Q: What chemical problem does this site on L antigen family member 3, from Cercopithecidae, pose for an antibody?

A: Its helices and loops mix exposed hydrophobic side chains with acidic and basic ones. A binder has to cover the greasy surface without burying a charge that lacks a partner. All structures and effects discussed here are computational predictions, and none has been confirmed by experiment.

Q: The target sequence is: MRDADADAGGGADGGAGTLSVPFPTPLEAEIAHGSLVPDAEPHQRVVGKDLTVSGRILAIRWKAEDCRLLRISVINFLDHLSLVVRTMQRFGPPVSR

The starting antibody Fv is: VH: QVQLVQSGGGLVKPGGSLRLSCAASGFTFSTYPMSWIRQAPGKGLEWVSDINIASTKIEYADFVKGRLTISRDNVKNSMYLHMNSLRVEDTAVYYCARYKHAPYVWGQGTLVTVSA VL: EIVMTQSPGTLSLSPGETATLSCRASQMDDDAISAWYQQRRGQAPRLLIYGEKYRDTDTPDRFRGSGSGTDFILTISRLEPEDFAVYYCQYQTGTPMTFGQGTKLEIK

Structure prediction before any mutation:
């Protein structure tokens, strides 16, 4: 299942993928995690998605039996991540410097 | 369960003051930006103010700057709208809302009536 | 500065029909996020659609959002009695948040 992610495009009908997103602070990573975890995976039967936070890093792991659905899940996640980042920029850093 | 419970409204004369309160429960209040939105009787929704989690970035609609002040207390899980120099056109139901990509969890609304 | 114009102002339909609600922003902002809200009589508004097309957690799949740039559409298929309410669009930028005037969906 780790044979491919959205960019691999290679050989297997199914695949796996990972993404690591660094944030400026651990609090920002936790806020992003909280904003992204409630979003339902629309093809949950065939695409697994797991989000974890370690320090400043938000890690996302996918596994899927269908590469097309994997790619859709990755694209939708990146779109939601963009929404989260724009919202965080609107409200500025979570602490005073 | 996620809740925003509002209080503090009422009837006040023009030039008067009120403090609206919005108490949060069922979620980690200190990690969410918050908004105030109002709705005059029979009218549409109108944004009033936003506050970030640390109270370091606060925005107001042009029509309320100088008269209304938003604040939050992350220890008491509460947000406030301090209203001064109230005018008849400030008569509305005021909603607090938890912000994510948009205001998505709303309080029940508090009626403020400004009348001579 | 951005004005959101909704159309129609009032839409009269029967249960089972499909409603199409339109919203236009007066100017484009590439960083803006759009949303749709439902407000039933005597209730607070609730979020239906964010980011043009994503349904909020409790939004039934008969509600569909679409559009891009300055033009946004909410489509409600197979209208249920509880869907007869007022709908607001929103366009939020790095500047103040703006709501449309609302579209009242009423039973024919």
């Amino acid at each position: 299942m780790r044979d491919a992610d959205a960019d691999a495009g290679g050989g297997a009908d199914g695949g796996a993928g990972t993404l690591s997103v660094p944030f400026p602070t651990p609090l920002e990573a936790e806020i992003a995690h909280g904003s992204l975890v409630p979003d339902a995976e629309p093809h949950q039967r065939v695409v697994g998605k797991d989000l974890t936070v370690s320090g400043r890093i938000l890690a996302i792991r996918w596994k899927a039996e269908d590469c097309r659905l994997l790619r859709i899940s990755v694209i939708n996640f990146l779109d939601h991540l963009s929404l989260v980042v724009r919202t965080m920029q609107r409200f500025g850093p979570p602490v005073s410097r | 369960q996620v809740q925003l419970v509002q209080s503090g409204g009422g009837l006040v004369k023009p030039g008067g003051s009120l403090r609206l309160s919005c108490a949060a429960s069922g979620f980690t209040f200190s990690t969410y930006p918050m908004s105030w939105i109002r709705q005059a009787p029979g009218k549409g929704l109108e944004w009033v103010s936003d506050i970030n989690i640390a109270s370091t970035k606060i925005e107001y609609a042009d029509f309320v700057k100088g008269r209304l002040t938003i604040s939050r207390d992350n220890v008491k899980n509460s947000m406030y709208l301090h209203m001064n120099s109230l005018r008849v056109e400030d008569t509305a139901v005021y909603y607090c809302a938890r912000y994510k990509h948009a205001p998505y969890v709303w309080g029940q609304g508090t009626l403020v009536t400004v009348s001579a | 500065e951005i004005v959101m114009t909704q159309s129609p102002g009032t839409l009269s339909l029967s249960p089972g029909e499909t409603a199409t609600l339109s919203c236009r922003a007066s100017q484009m902002d590439d960083d803006a996020i759009s949303a749709w809200y439902q407000q039933r009589r005597g209730q607070a508004p609730r979020l239906l659609i964010y980011g043009e097309k994503y349904r909020d957690t409790d939004t039934p799949d008969r509600f569909r959002g679409s559009g891009s740039g300055t033009d946004f559409i909410l489509t409600i298929s197979r209208l249920e009695p509880e869907d007869f309410a007022v709908y607001y669009c929103q366009y939020q930028t790095g500047t103040p948040m703006t709501f449309g005037q609302g579209t009242k969906l009423e039973i024919k």

Numbering runs sequentially along each chain, and each mutant is compared with the parent, the best design up to that point. What does light-chain p.Tyr50Arg do?

A: This framework tyrosine hydrogen-bonds to target Asp39 and His80 and lies against His80 and Leu83. Predicted binding is weaker with arginine, so the parent stays. The mutant has no reliable modelled pose, so any explanation is tentative, but a flexible, charged chain may be a poor replacement for a flat ring.

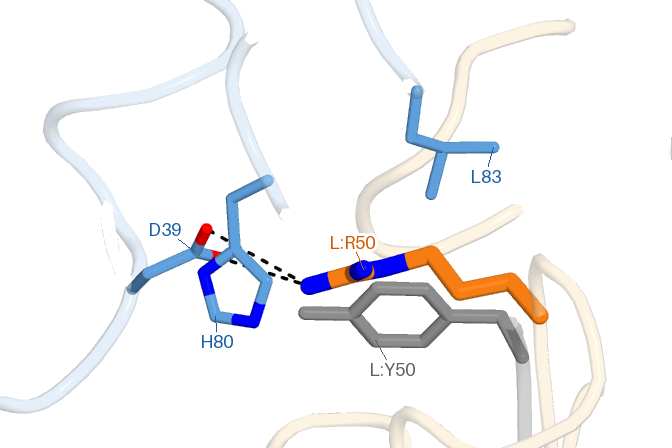
Light-chain p.Tyr50Arg is shown near target Asp39, His80 and Leu83, with the old side chain gray, the new one orange and target residues blue. These views use one predicted model apiece and draw its polar contacts as dashes; the text goes by what most predictions agree on, which may be fewer bonds.

Q: What about heavy-chain p.Ile53Tyr?

A: Ile53, in CDR-H2, rests on target Pro94. The mutant is a far better predicted binder and becomes the parent. Tyrosine keeps that contact and reaches target Ile31 and Phe91, while heavy-chain Thr31 also meets target Ile31. The larger ring probably spans a hydrophobic patch that isoleucine only partly covers.

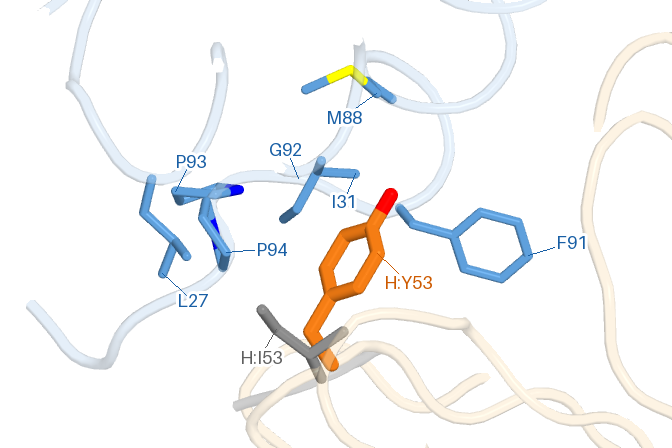
Heavy-chain p.Ile53Tyr is shown with target Ile31, Phe91 and Pro94.

Q: And heavy-chain p.Tyr32Phe?

A: Tyr32, in CDR-H1, only grazes target Gly34. Predicted binding is essentially unchanged, and the substitution is not kept. Phenylalanine brushes target Gly34 and Ser35, suggesting that the hydroxyl matters little in this parent.

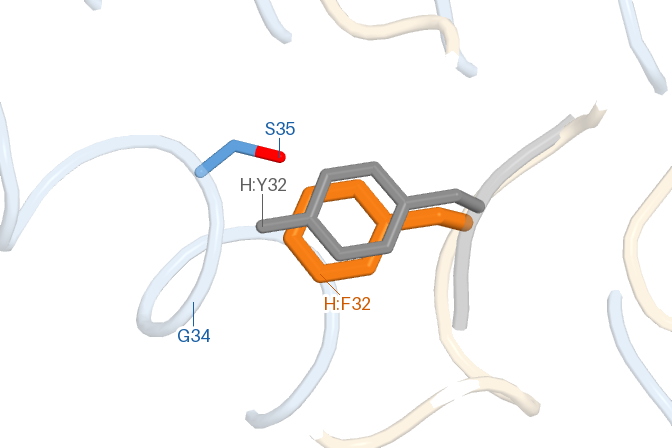
Heavy-chain p.Tyr32Phe is shown with target Gly34 and Ser35.

Q: How does heavy-chain p.Thr31Leu/light-chain p.Gly94Thr fare?

A: Thr31 contacts target Ile31, and Gly94, in CDR-L3, skims target Arg90. The pair is predicted to stabilize the complex, and both carry forward. Leu31 covers target Glu30 as well as Ile31, Thr94 stays marginal, and light-chain Ala32 loses its backbone hydrogen bond to target Arg86. Leucine's extra nonpolar surface is a plausible cause, but neither substitution is tested alone.

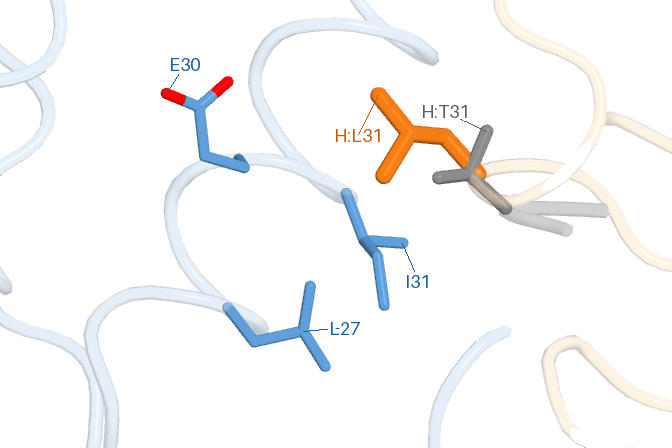
Heavy-chain p.Thr31Leu is shown with target Leu27, Glu30 and Ile31.

Q: What happens with light-chain p.Ile33Lys?

A: Ile33, in CDR-L1, sits against target Leu83 and Arg86. The mutant is a comparable predicted binder, so the parent stands. Lysine hardly reaches Leu83, and heavy-chain Val2 leaves target Asp39, but light-chain Asp31 gains a salt bridge with target Arg86. These changes may offset each other.

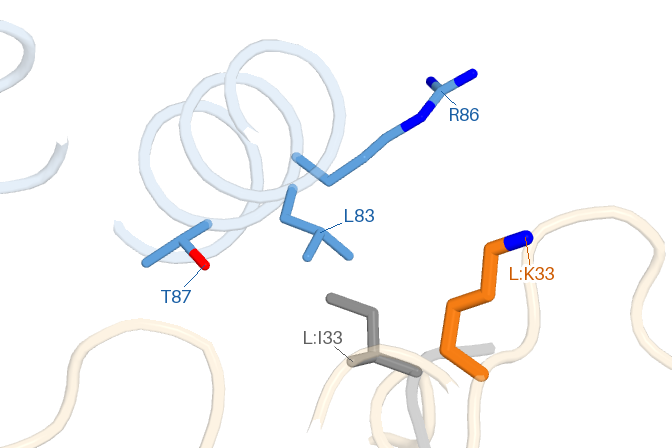
Light-chain p.Ile33Lys is shown with target Leu83, Arg86 and Thr87.

Q: What does heavy-chain p.Lys100Leu do?

A: Lys100, in CDR-H3, lies against target Ser35 and hydrogen-bonds to its backbone, while its own backbone bonds to target Thr87. Leucine is predicted to destabilize the complex and is dropped. It still touches Ser35, but those bonds disappear, as do the contacts of heavy-chain Val2 and Arg98 with target Asp39. This polar region probably favors an amino group that can donate hydrogen bonds.

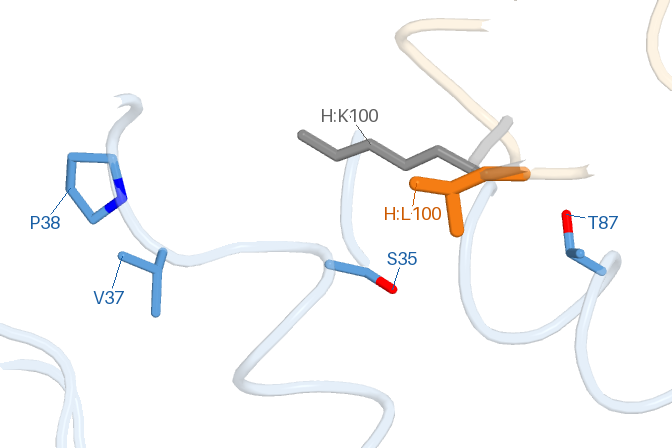
Heavy-chain p.Lys100Leu is shown with target Ser35, Val37, Pro38 and Thr87.

Q: And heavy-chain p.Tyr53Ser/light-chain p.Asp31Ile?

A: Tyr53 covers target Ile31 and Pro94, and Asp31 makes a backbone hydrogen bond to target Arg86. This mutant is a poorer predicted binder, and neither substitution is kept. Serine scarcely reaches the hydrophobic patch, and the new isoleucine leans on Arg86 without that bond. Neighbors gain some contacts, but heavy-chain Arg98 loses its salt bridge to target Asp39. Removing the ring fits the earlier result at position 53, though either substitution could contribute.

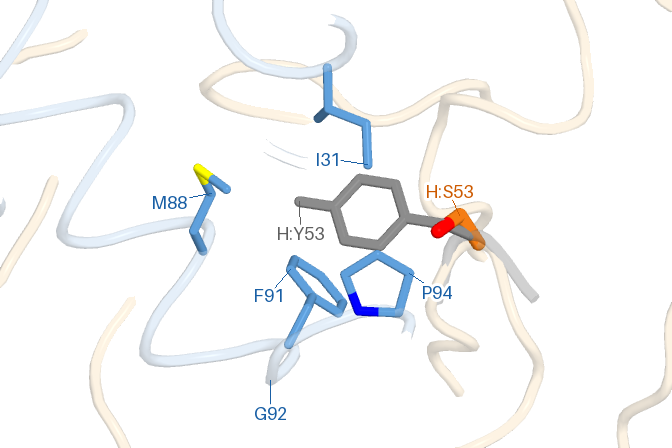
Heavy-chain p.Tyr53Ser is shown with target Ile31, Phe91 and Pro94.

Q: What does heavy-chain p.Tyr32Phe do in the current parent?

A: Here Tyr32 hydrogen-bonds to the backbone of target Gly34. Predicted binding is stronger, and the mutant becomes the parent. Phenylalanine settles against Gly34, while hydrogen bonds appear between heavy-chain Thr56 and the target Pro93 backbone, and between the light-chain Ala32 backbone and target Arg86. Since the same substitution was neutral earlier, its benefit seems to depend on context, perhaps on the neighboring Leu31.

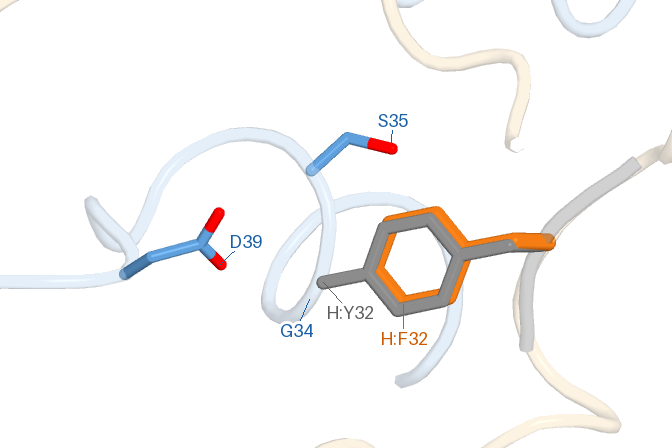
Heavy-chain p.Tyr32Phe is shown with target Gly34, Ser35 and Asp39.

Q: How about heavy-chain p.Leu31Gly/p.Pro33Glu?

A: Leu31 contacts target Glu30 and Ile31, and Pro33 rests on target Phe91. Predicted binding is far weaker, so the parent stays. The antibody takes a different pose, with Gly31 just brushing target His80 and Glu33 brushing Asn76. Lost hydrophobic cover, a charge beside Phe91 and a looser loop could each be responsible.

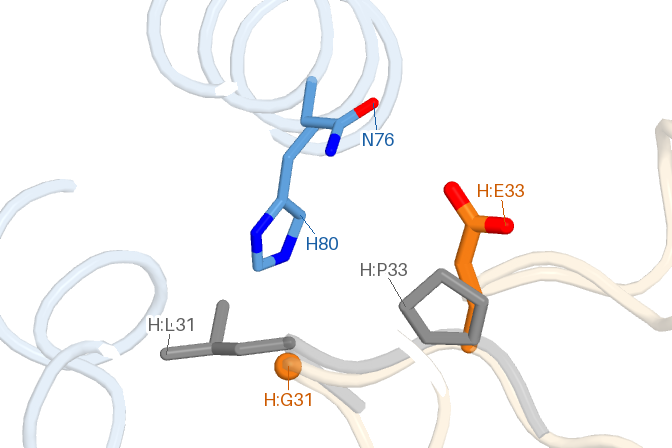
Heavy-chain p.Leu31Gly/p.Pro33Glu is shown with target Asn76 and His80, with the old binder laid onto the new pose.

Q: And heavy-chain p.Phe32Gly/light-chain p.Ala32Val?

A: Phe32 lies on target Gly34, and the Ala32 backbone bonds to target Arg86. The pair is predicted to destabilize the complex greatly and is discarded. The pose changes, leaving Gly32 faintly touching target Phe91 and Val32 without a lasting target contact. The ring may support CDR-H1, but its loss cannot be separated from the effect of valine.

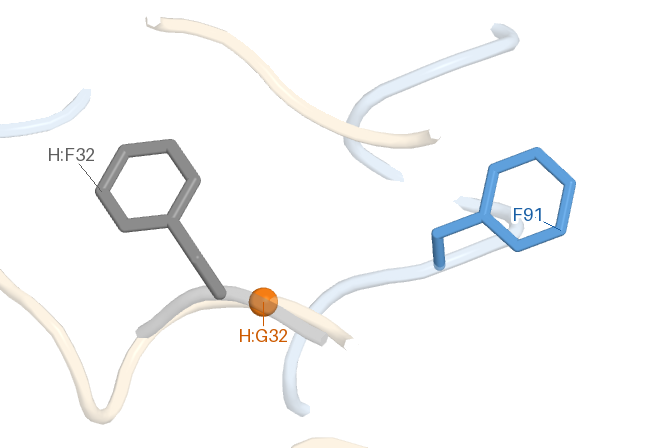
Heavy-chain p.Phe32Gly is shown with target Phe91, with the old binder laid onto the new pose.

Q: What comes of heavy-chain p.Asn52Tyr?

A: Asn52, in CDR-H2, touches target Phe91 and hydrogen-bonds to its backbone. The mutant is a much poorer predicted binder and is not kept. Tyrosine preserves both interactions and adds target Gly92, but heavy-chain Thr56 loses its bond to target Pro93, and heavy-chain Lys57 comes off Phe91. The bulky ring probably displaces its neighbors in a tight space.

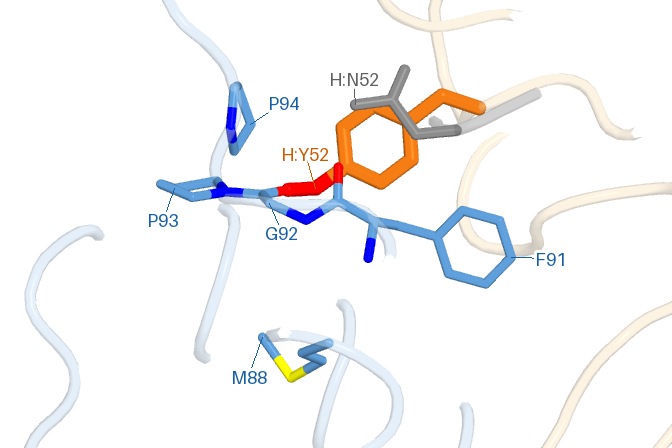
Heavy-chain p.Asn52Tyr is shown with target Phe91, Gly92, Pro93 and Pro94.

Q: What about heavy-chain p.Val105Arg?

A: Val105, in CDR-H3, is at the fringe of target Asp39. Predicted binding stays about level, and the parent remains. Arginine does form a salt bridge with Asp39, but the cost of stripping water from both charges may cancel the gain.

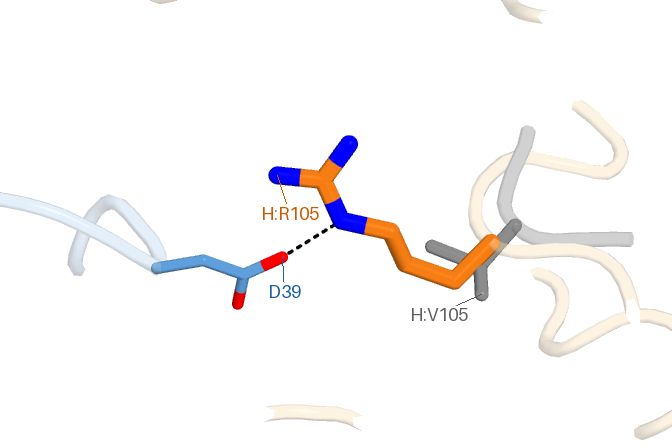
Heavy-chain p.Val105Arg is shown with target Asp39.

Q: And heavy-chain p.Tyr104Ser?

A: Tyr104 also makes only glancing contact with target Asp39. Serine is predicted to stabilize the complex, and this mutant becomes the parent. Ser104 has no persistent target contact. Elsewhere, heavy-chain Ala54 meets target Pro94 and heavy-chain Tyr53 leaves target Phe91. The contacts do not explain the improvement.

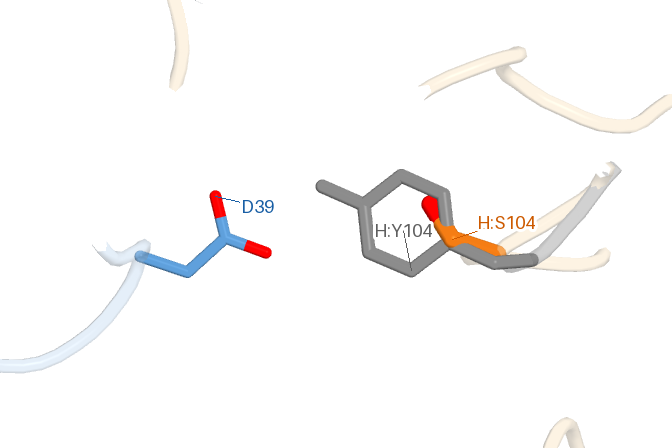
Heavy-chain p.Tyr104Ser is shown with target Asp39.

Q: How does light-chain p.Tyr54His fare?

A: Tyr54, in CDR-L2, hydrogen-bonds to target Asp79 and lies against Asp79 and His80. The mutant is an equivalent predicted binder and is not adopted. Histidine makes the same contacts, and light-chain Lys53 adds a salt bridge to Asp79. Either polar ring appears to suit this spot.

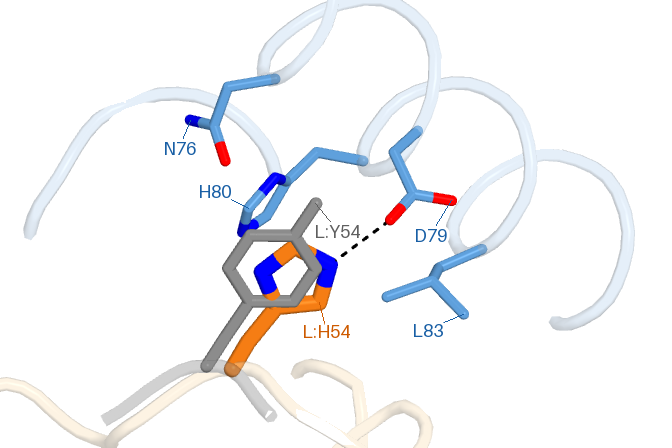
Light-chain p.Tyr54His is shown with target Asn76, Asp79, His80 and Leu83.

Q: What does heavy-chain p.Thr56Tyr do?

A: Thr56, in CDR-H2, bonds to the target Pro93 backbone and touches target Val95. Predicted binding hardly moves, so threonine stays. Tyrosine keeps the bond and spreads over target Gly92, Pro93, Val95 and Ser96. However, heavy-chain Asn52 loses its bond to Pro93 and heavy-chain Ala54 leaves target Pro94, so the ring seems to gain at their expense.

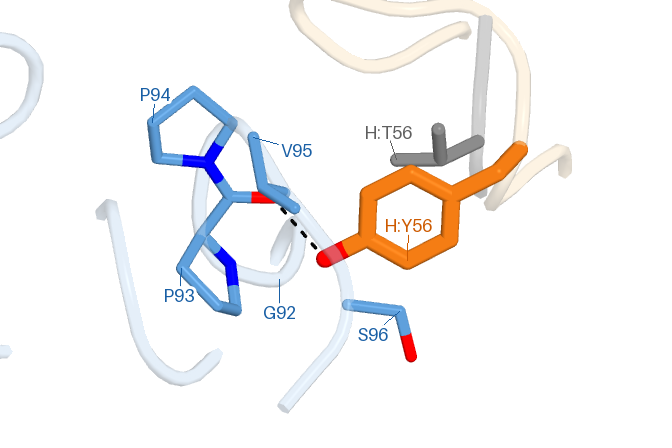
Heavy-chain p.Thr56Tyr is shown with the target loop from Gly92 to Ser96.

Q: And light-chain p.Thr95Pro?

A: Thr95, in CDR-L3, skims target Arg90. Proline is predicted neither to stabilize nor to destabilize the complex appreciably, and it is not kept. It makes no regular target contact, and light-chain Thr93 loses its backbone bond to Arg90. Added packing elsewhere, including heavy-chain Tyr99 against Arg90, may compensate.

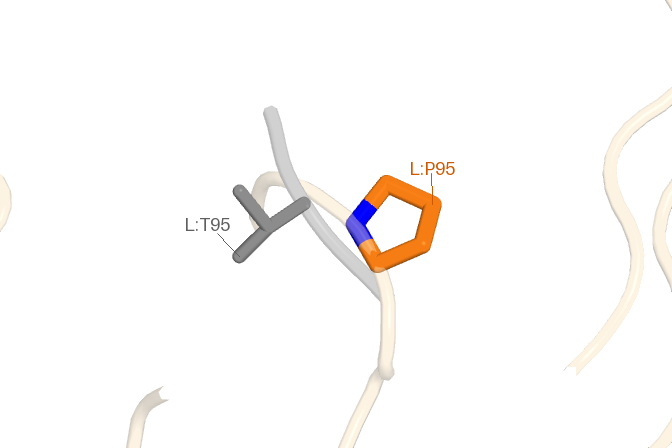
Light-chain p.Thr95Pro is shown, with no target residue near enough to draw.

Q: What about light-chain p.Ala32Gly?

A: Ala32, in CDR-L1, bonds to target Arg86 through its backbone. Predicted binding is much the same, and the parent stands. Glycine preserves the bond, which needs no side chain. Heavy-chain Lys57 comes close to the like-charged target Arg90, with no evident net cost.

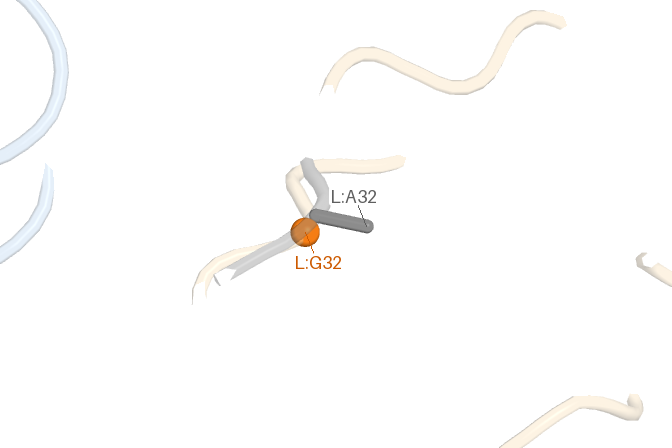
Light-chain p.Ala32Gly is shown, with no target residue near enough to draw.

Q: And heavy-chain p.Tyr99Ile?

A: Tyr99, in CDR-H3, sits against target Thr87 and Phe91. The mutant is a similar predicted binder and is not carried forward. Isoleucine holds only Phe91, which heavy-chain Tyr53 touches again, while heavy-chain Ala54 and His101 lose contact with target Pro94 and His80, respectively. Nonpolar cover for Phe91 may matter more here than an aromatic ring.

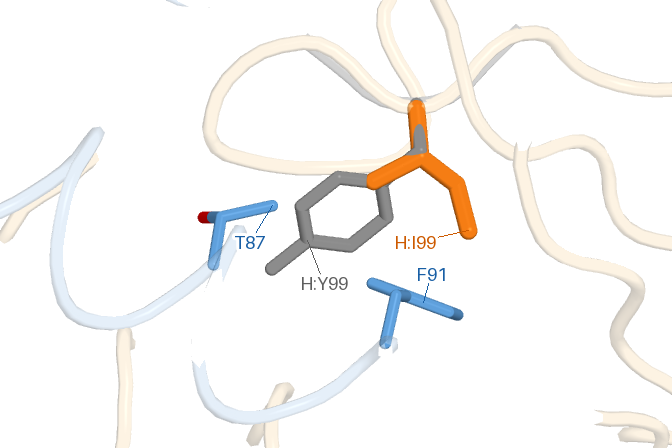
Heavy-chain p.Tyr99Ile is shown with target Thr87 and Phe91.

Q: Which design is best overall?

A: The one carrying heavy-chain p.Thr31Leu/p.Tyr32Phe/p.Ile53Tyr/p.Tyr104Ser and light-chain p.Gly94Thr. Its predicted binding is far stronger than that of the starting antibody, and its interface is modelled with confidence.

Its sequence is: VH: QVQLVQSGGGLVKPGGSLRLSCAASGFTFSLFPMSWIRQAPGKGLEWVSDINYASTKIEYADFVKGRLTISRDNVKNSMYLHMNSLRVEDTAVYYCARYKHAPSVWGQGTLVTVSA VL: EIVMTQSPGTLSLSPGETATLSCRASQMDDDAISAWYQQRRGQAPRLLIYGEKYRDTDTPDRFRGSGSGTDFILTISRLEPEDFAVYYCQYQTTTPMTFGQGTKLEIK

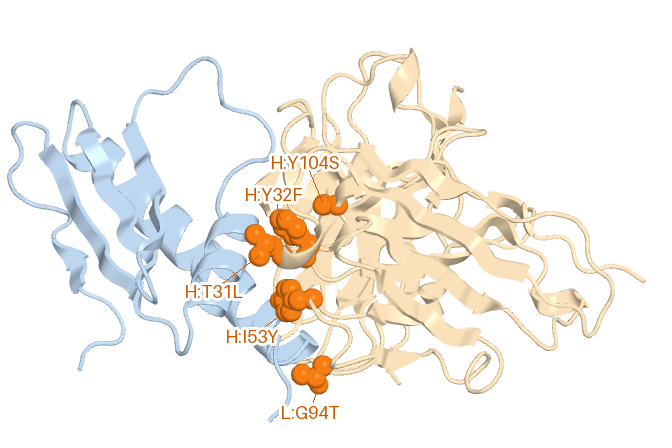
The whole final complex is shown with the target pale blue, the binder pale orange and side chains that differ from the start as orange spheres.

Q: What does this target want from a binder?

A: The predictions favor hydrophobic cover for target Ile31, Phe91 and Pro94. Tyrosine at heavy-chain 53 gives the clearest gain, alongside leucine at 31, phenylalanine at 32, proline at 33 and tyrosine or isoleucine at 99. Heavy-chain 52 suits a compact hydrogen-bonding residue such as asparagine.

Around that patch, they favor matched polar groups. Heavy-chain Arg98 and Lys100 pair with target Asp39, and heavy-chain Asp50 pairs with target Arg90, although Arg98 and Asp50 are never varied. Light-chain Tyr50 covers target His80 and Leu83, and tyrosine or histidine at light-chain 54 bonds to target Asp79. At heavy-chain 104, serine is preferred to tyrosine for unclear reasons.

They disfavor a bulky ring at heavy-chain 52, leucine in place of heavy-chain Lys100 and arginine at light-chain 50. Stripping side chains from heavy-chain 31, 32 or 53 also looks risky, though that evidence comes from paired substitutions. An extra salt bridge or wider contact at the rim does not by itself make predicted binding stronger.